# Side-chain replacements in a nanobody against citrate lyase acyl carrier protein

A helical arginine anchors the modelled binding site on the citrate lyase acyl carrier protein from Sporomusaceae, meeting both CDR1 and CDR3 of the starting nanobody. All structures and binding effects here are computed predictions, not experimental measurements.

Target sequence: MVLQTTAQAGTLESSDVMITVSPLPAGSGVEMELTSVVMKQYGEQIRSLMLEMLQEAQLTDVKLLVNDRGALECTLRARLTTALRRSCDEA

Starting nanobody: QVQLVESGGGLVQAEGSLRLSCLVSGDTIEYYPMGWYRQAPGKQREFVARIGFLGRPEYADSVRGRFTISKDNSKKTLYLQMGSLQPEDTAVYYCRLYALYDYWGQGTQVTVSS

This is the structural model for those sequences.
């Protein structure tokens, strides 16, 4: 998977998550900013999930902004998947 | 309420083929990795194959080249096409959905006779 542009999915509504993905120059690594209404309880799990999905997508140089409003796992996965697909689309 | 139900197991002769199915009820499988494991009598459950949420497959060395994992998101079904079957492939095969709380099927018996 190769990111072409900055893309976003989701909302800041309750039980949703807003995810923004951007390509970074080669060698940059993953830059993640995570904000969550459940940060103390689930912040580490959310971070690990995001990193695992980026690794599965074979993405090594990515900026990821995650603004979580209490999303369920299925929502987190859906929004990141959609953001990644949108970033790869030539539209 | 996610449930996984395997099917397609049975008795087959060595060098034969079988296709296992795992039907998932309750939710979409599109955004989840899924996999197959197996357990022979007296052995630990072992990894067979996994397909990532983007469709990239991964196989145990013992089945690489003989087995093919695939996932049909619209049918909520995971498949394992097993070819060139040998007696050592005899086991109960389990479907797994990789989530924060993993879901497992009940298993389907595969028996390969010589």

Numbering runs sequentially along each chain rather than following an antibody scheme. That arginine, target R77, lies against binder Y31 and Y32 and hydrogen-bonds to the backbones of binder Y31 and Y98. Each variant is compared with the parent sequence, meaning the best design at that point.

## Y31E

Binder Y31 in CDR1, which rests on target R77, A78 and T81, becomes glutamate. Predicted affinity decreases. Glutamate keeps these contacts, but the neighbouring salt bridge from binder E30 to target R85 disappears. A second acid may disturb that pairing while covering the helix less well than a ring.

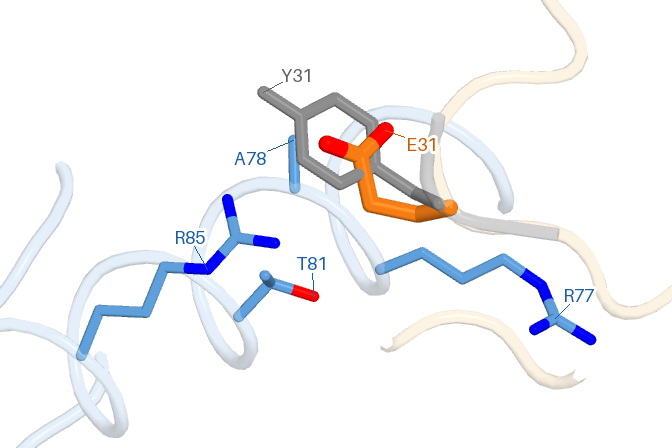
Y31E beside target R77, A78, T81 and R85, with the old side chain gray, the new one orange and target residues blue. In every panel, a dashed line is a polar contact in that particular model; some don't hold up in repeat predictions, and the text doesn't count them.

## G52N

Asparagine replaces binder G52, a CDR2 residue that only grazes target E56. The change is predicted to be neutral and is not kept. N52 hydrogen-bonds to the backbone of target E56, and binder Y32 to that of target C74. These bonds may only repay the cost of displacing water.

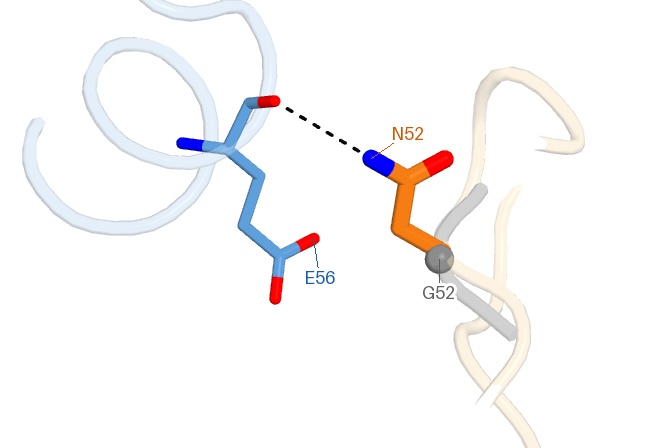
G52N beside target E56.

## D27Q

Binder D27 in CDR1, in marginal contact with target C74, becomes glutamine. The variant comes out ahead in the prediction and becomes the parent sequence. Q27 has no stable target contact. Elsewhere, binder Y32 hydrogen-bonds to the target C74 backbone and the binder F53 backbone to target E56, while the binder E30 salt bridge is lost. The benefit seems indirect, perhaps arising from loop shape or the removal of a negative charge.

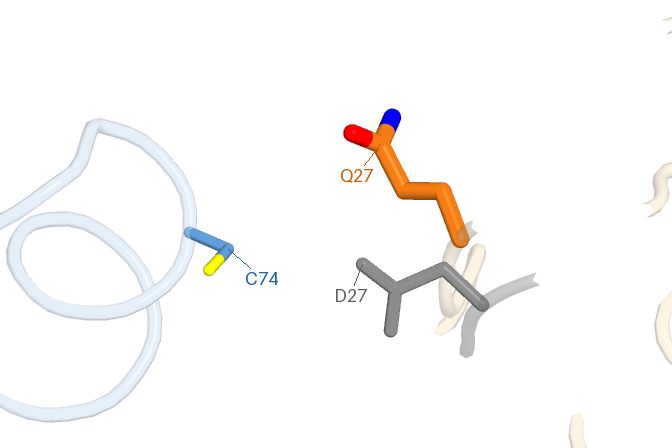
D27Q with target C74.

## L100I

In CDR3, binder L100 lies against target E73 and hydrogen-bonds to it through its backbone. With isoleucine here, predicted affinity is essentially unchanged, so leucine stays. I100 keeps both interactions, although binder R56 leaves target Q58. Moving the branch point of an equally sized side chain apparently reaches no new surface.

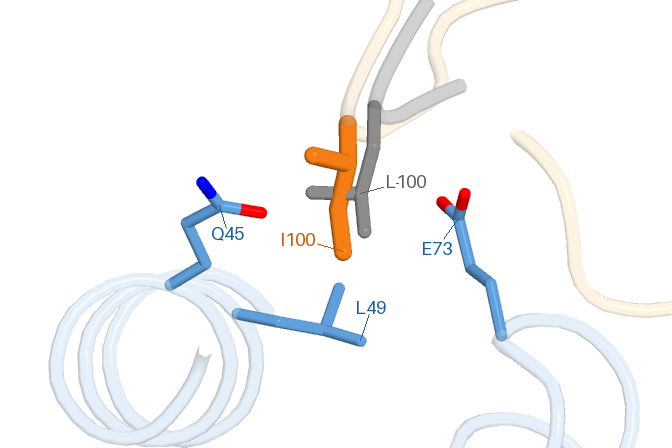
L100I with target Q45, L49 and E73.

## A99V

Valine replaces binder A99, which sits in CDR3 just within reach of target E73 and R77. The replacement is predicted to be strongly deleterious, and no reliable bound arrangement emerges. There may be too little room for a branched hydrophobic group beside these charged residues.

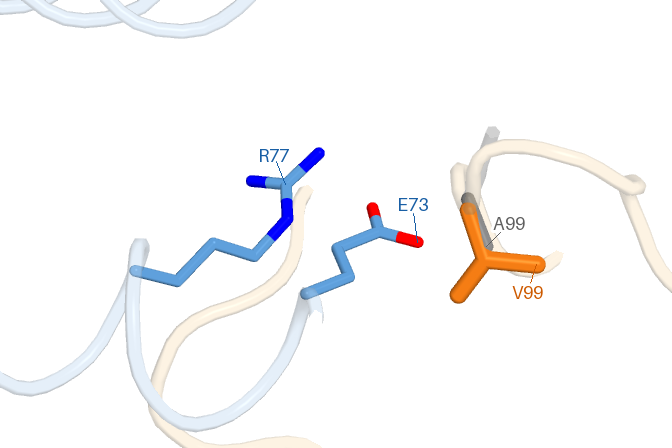
A99V beside target E73 and R77.

## F53M

Binder F53 in CDR2 sets its ring against target M53, E56 and T81. When it becomes methionine, predicted affinity decreases sharply. The new residue still meets target M53 and E56 and keeps its backbone hydrogen bond, but it misses T81, and binder L54 loses target M1. A flexible chain probably cannot span this patch as a broad, rigid ring does.

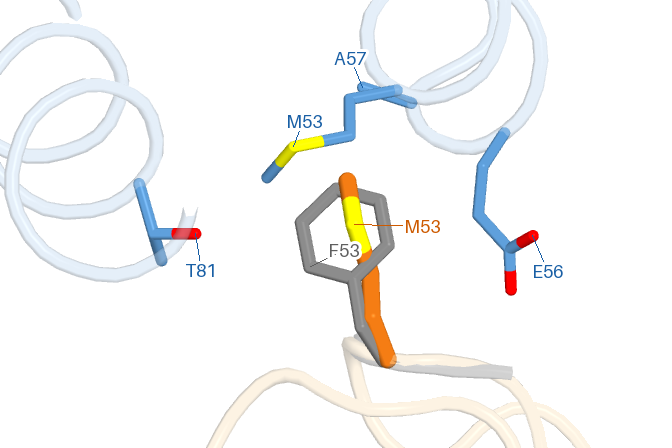
Binder F53M with target M53, E56, A57 and T81.

## F53N

The same binder phenylalanine, bridging target M53, E56 and T81, now becomes asparagine. This variant comes out far behind in the prediction and cannot be placed on the target with confidence. A short polar amide presumably supplies little of the nonpolar surface that the ring offers.

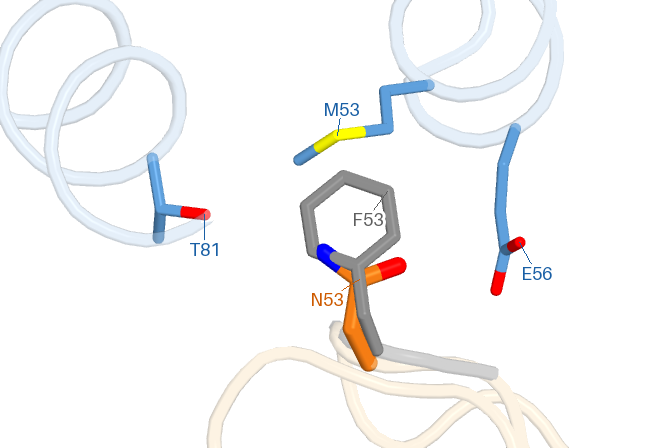
Binder F53N overlaid on the parent's pose, with target M53, E56 and T81.

## L100W

Tryptophan replaces binder L100, whose only partner is target E73. Predicted affinity increases, and L100W joins D27Q in the parent sequence. W100 keeps the backbone hydrogen bond and spreads across target Q45, I46, L49, E73 and L76. The binder E30 salt bridge returns, while binder Y32 loses its contact with target E73, and the hydrogen bonds gained with D27Q disappear. The large indole likely pays off by covering a partly hydrophobic surface beyond leucine's reach.

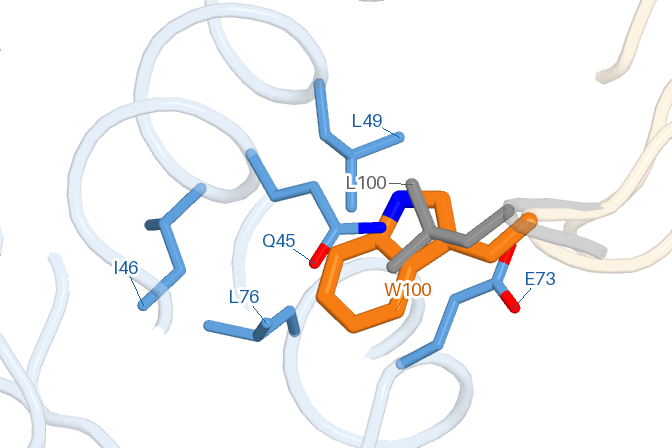
L100W among target Q45, I46, L49, E73 and L76.

## R56Q

Binder R56 in CDR2 now touches target Q58 and hydrogen-bonds to the target E56 backbone. Its replacement by glutamine is predicted to be neutral and is not carried forward. Q56 bonds to both the backbone and side chain of E56 but gives up Q58. Binder Y32 and F53 recover the interactions lost with L100W. The added contacts do not explain the level result.

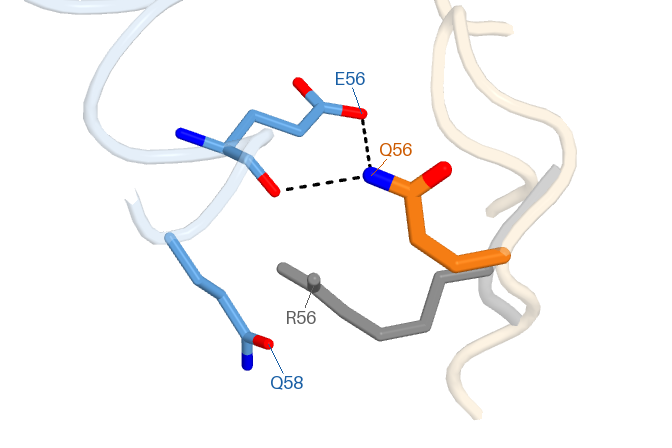
Binder R56Q beside target E56 and Q58.

## A99S

Binder A99, still only brushing target E73 and R77, becomes serine. The replacement is predicted to be beneficial and enters the parent sequence. S99 forms a hydrogen bond to target E73, with no other contacts gained or lost elsewhere. Serine seems small enough to fit where valine may crowd, and its hydroxyl is a natural donor for a carboxylate.

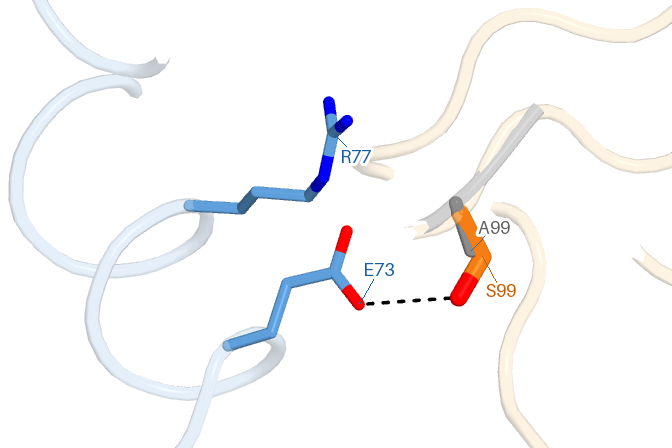
A99S beside target E73 and R77.

## E30K

Lysine replaces binder E30, the CDR1 salt-bridge partner of target R85. Predicted affinity decreases greatly, and the complex has no dependable modelled geometry. The likely cause is charge reversal, which turns attraction to the arginine into repulsion.

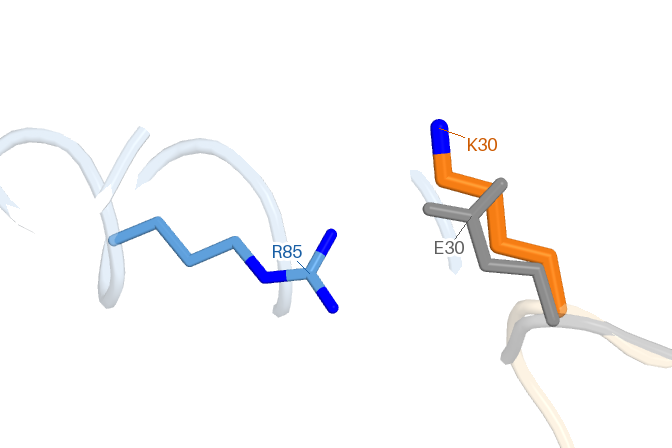
E30K overlaid on the parent's pose, with target R85.

## R56K

In the current parent sequence, binder R56 only skims target E56 and Q58. A lysine variant comes out level in the prediction, and arginine stays. K56 makes faint contact with Q58, the hydrogen bonds of binder Y32 and F53 reappear, and binder W100 touches target I46. Position 56 appears too peripheral for this exchange to matter.

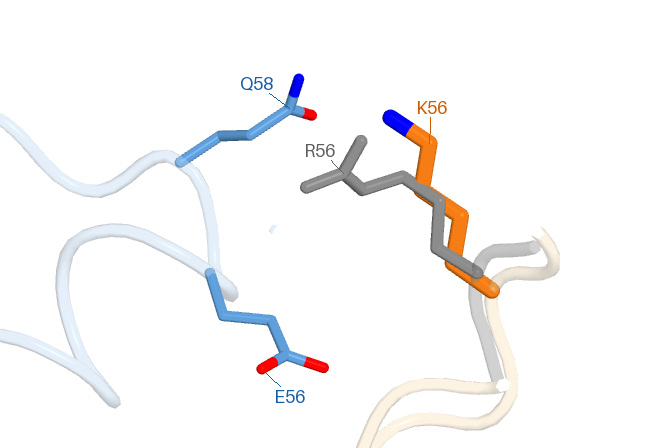
Binder R56K with target E56 and Q58.

## Y31I

Isoleucine replaces binder Y31, which covers target R77, A78 and T81 and bonds to R77 through its backbone. The variant comes out behind in the prediction. I31 contacts target C74, R77 and A78, losing T81 and the backbone bond, and binder S99 no longer bonds to target E73. Hydrophobicity alone seems a poor substitute for the ring's shape and reach.

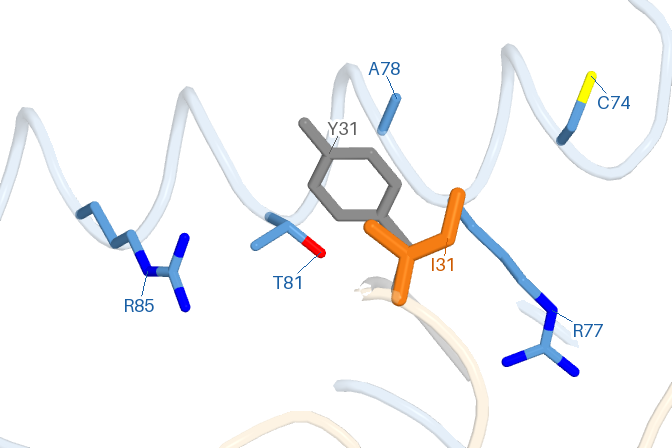
Y31I with target C74, R77, A78, T81 and R85.

## Y31R

Binder Y31, on that same stretch of target R77, A78 and T81, becomes arginine. This is predicted to be highly deleterious, with no trustworthy binding pose. Besides removing the ring, the replacement brings a positive charge toward target R77 and R85, which probably repel it.

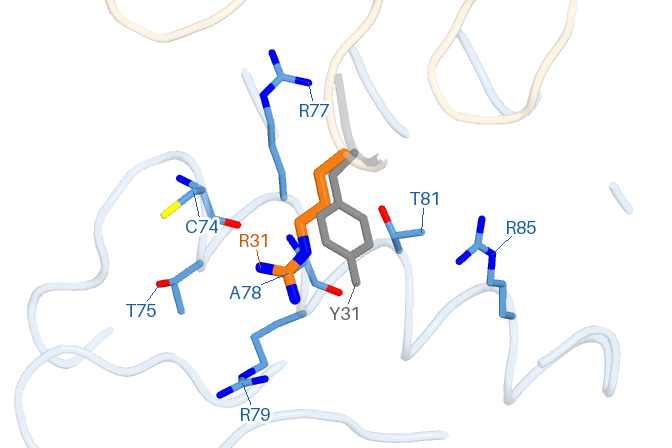
Y31R overlaid on the parent's pose, with target residues including R77, A78, R79, T81 and R85.

## W100L

Binder W100, lying across target Q45, L49, E73 and L76, reverts to leucine. Predicted affinity decreases. L100 retains only the interactions with E73, and the binder E30 salt bridge is lost, although binder Y32 and F53 regain their hydrogen bonds. This suggests that the indole's wider coverage still matters with S99 present.

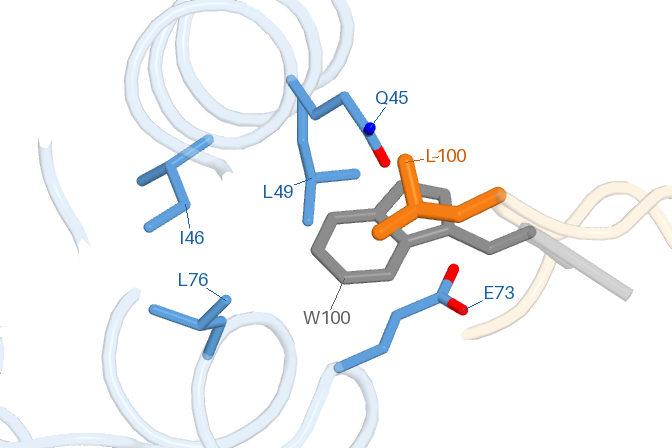
W100L among target Q45, I46, L49, E73 and L76.

## R56N

Asparagine replaces binder R56 at the fringe of target E56 and Q58. Predicted affinity holds steady, and the parent sequence is unchanged. N56 lightly touches target E56, which also gains a hydrogen bond from the binder F53 backbone. Neither length nor positive charge seems necessary here.

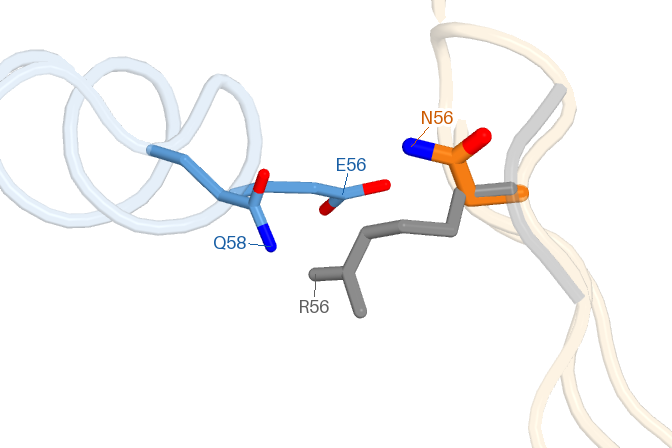
Binder R56N beside target E56 and Q58.

## W100Y

Tyrosine takes the place of binder W100 against target Q45, L49, E73 and L76. The replacement is predicted to be deleterious. Y100 keeps the backbone bond and most of the packing but falls short of L76. Binder Y32 and F53 again recover their hydrogen bonds, which apparently do not compensate for the smaller ring.

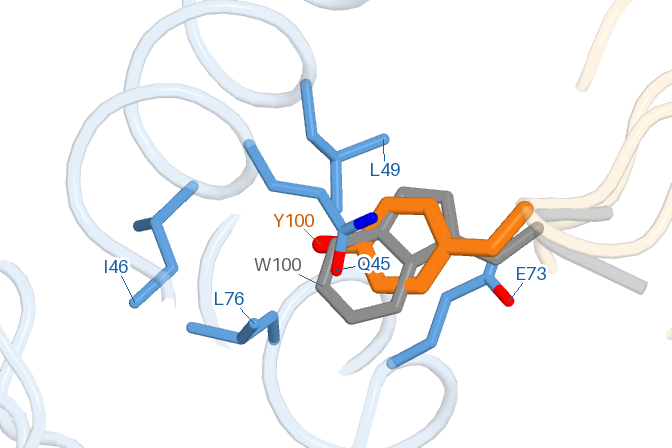
W100Y among target Q45, I46, L49, E73 and L76.

## W100K

Binder W100, which covers target L49 and L76 as well as Q45 and E73, becomes lysine. The variant comes out far behind in the prediction. K100 retains only the backbone bond to E73, and binder S99 loses its hydrogen bond. No salt bridge forms despite the nearby glutamate, suggesting that this position needs nonpolar coverage more than a complementary charge.

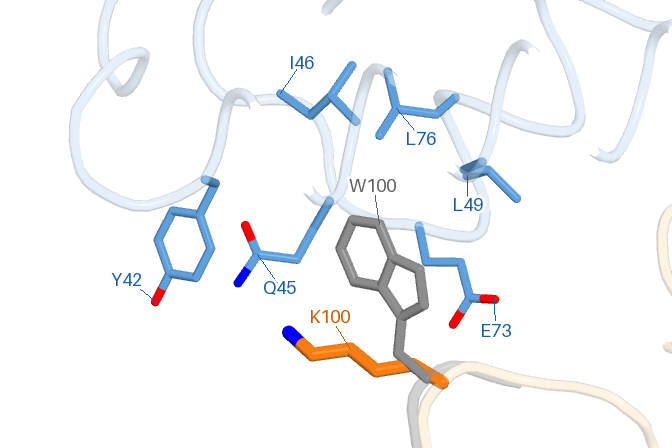
W100K with target Y42, Q45, I46, L49, E73 and L76.

## Y32I

Binder Y32 in CDR1, resting on target C74 and R77, becomes isoleucine. Predicted affinity decreases steeply. I32 hardly reaches R77, and both the binder E30 salt bridge and the binder S99 hydrogen bond vanish. Binder T28 now meets target C74, and the binder F53 backbone bonds to target E56. The tyrosine may help seat the neighbouring loops as well as supply its own contacts.

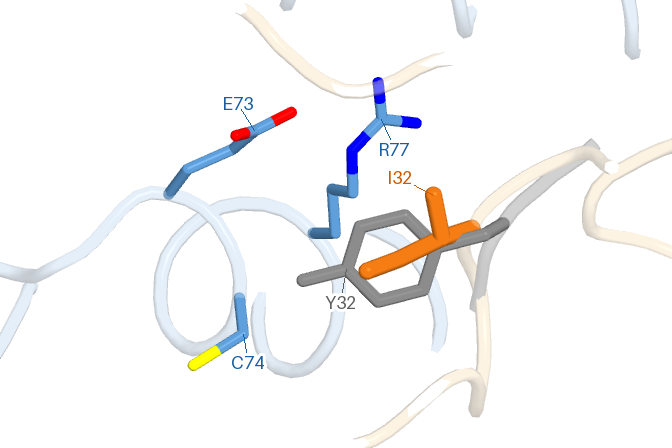
Y32I with target E73, C74 and R77.

## D27Q+A99S+L100W

The best design overall carries D27Q+A99S+L100W. It comes out far ahead of the starting nanobody in the prediction, and its interface is modelled with confidence.

Final nanobody: QVQLVESGGGLVQAEGSLRLSCLVSGQTIEYYPMGWYRQAPGKQREFVARIGFLGRPEYADSVRGRFTISKDNSKKTLYLQMGSLQPEDTAVYYCRLYSWYDYWGQGTQVTVSS

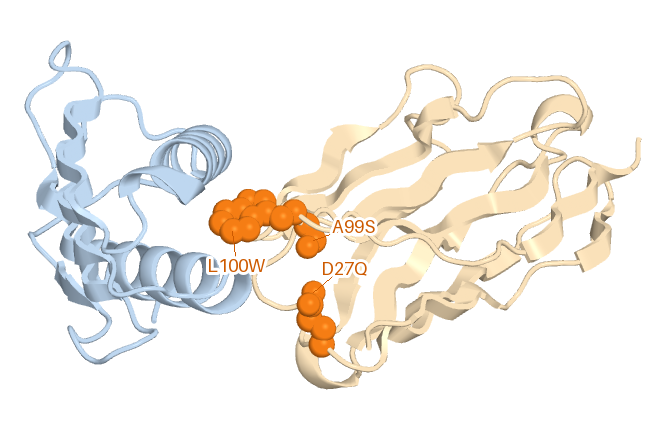
The whole final complex, with the target pale blue, the binder pale orange and the side chains that differ from the start as orange spheres.

## What the target wants from a binder

The predictions favor aromatic side chains on all three binder loops. In CDR1, Y31 and Y32 cover the helix around target R77. In CDR2, F53 spans target M53, E56 and T81, with binder L54 alongside on target M1 and A57. In CDR3, tryptophan is the preferred residue among those tried at position 100, reaching both target L49 and L76.

Around these rings, the predictions favor matched polar groups: an acid at binder position 30 facing target R85, and a small hydroxyl at 99 facing target E73. Glutamine is preferred to aspartate at binder position 27, apparently indirectly, while position 56 tolerates every polar residue tried. In the final model, target E56 forms a salt bridge with binder R50 and lies near the like charge of binder E58, but neither binder position is tested.

The predictions argue against positive charge at binder positions 30, 31 and 100, valine at 99, and removal of the rings at 31, 32 and 53. Extra hydrogen bonds alone are a weak guide, since they also appear in variants whose predicted affinity is unchanged or lower.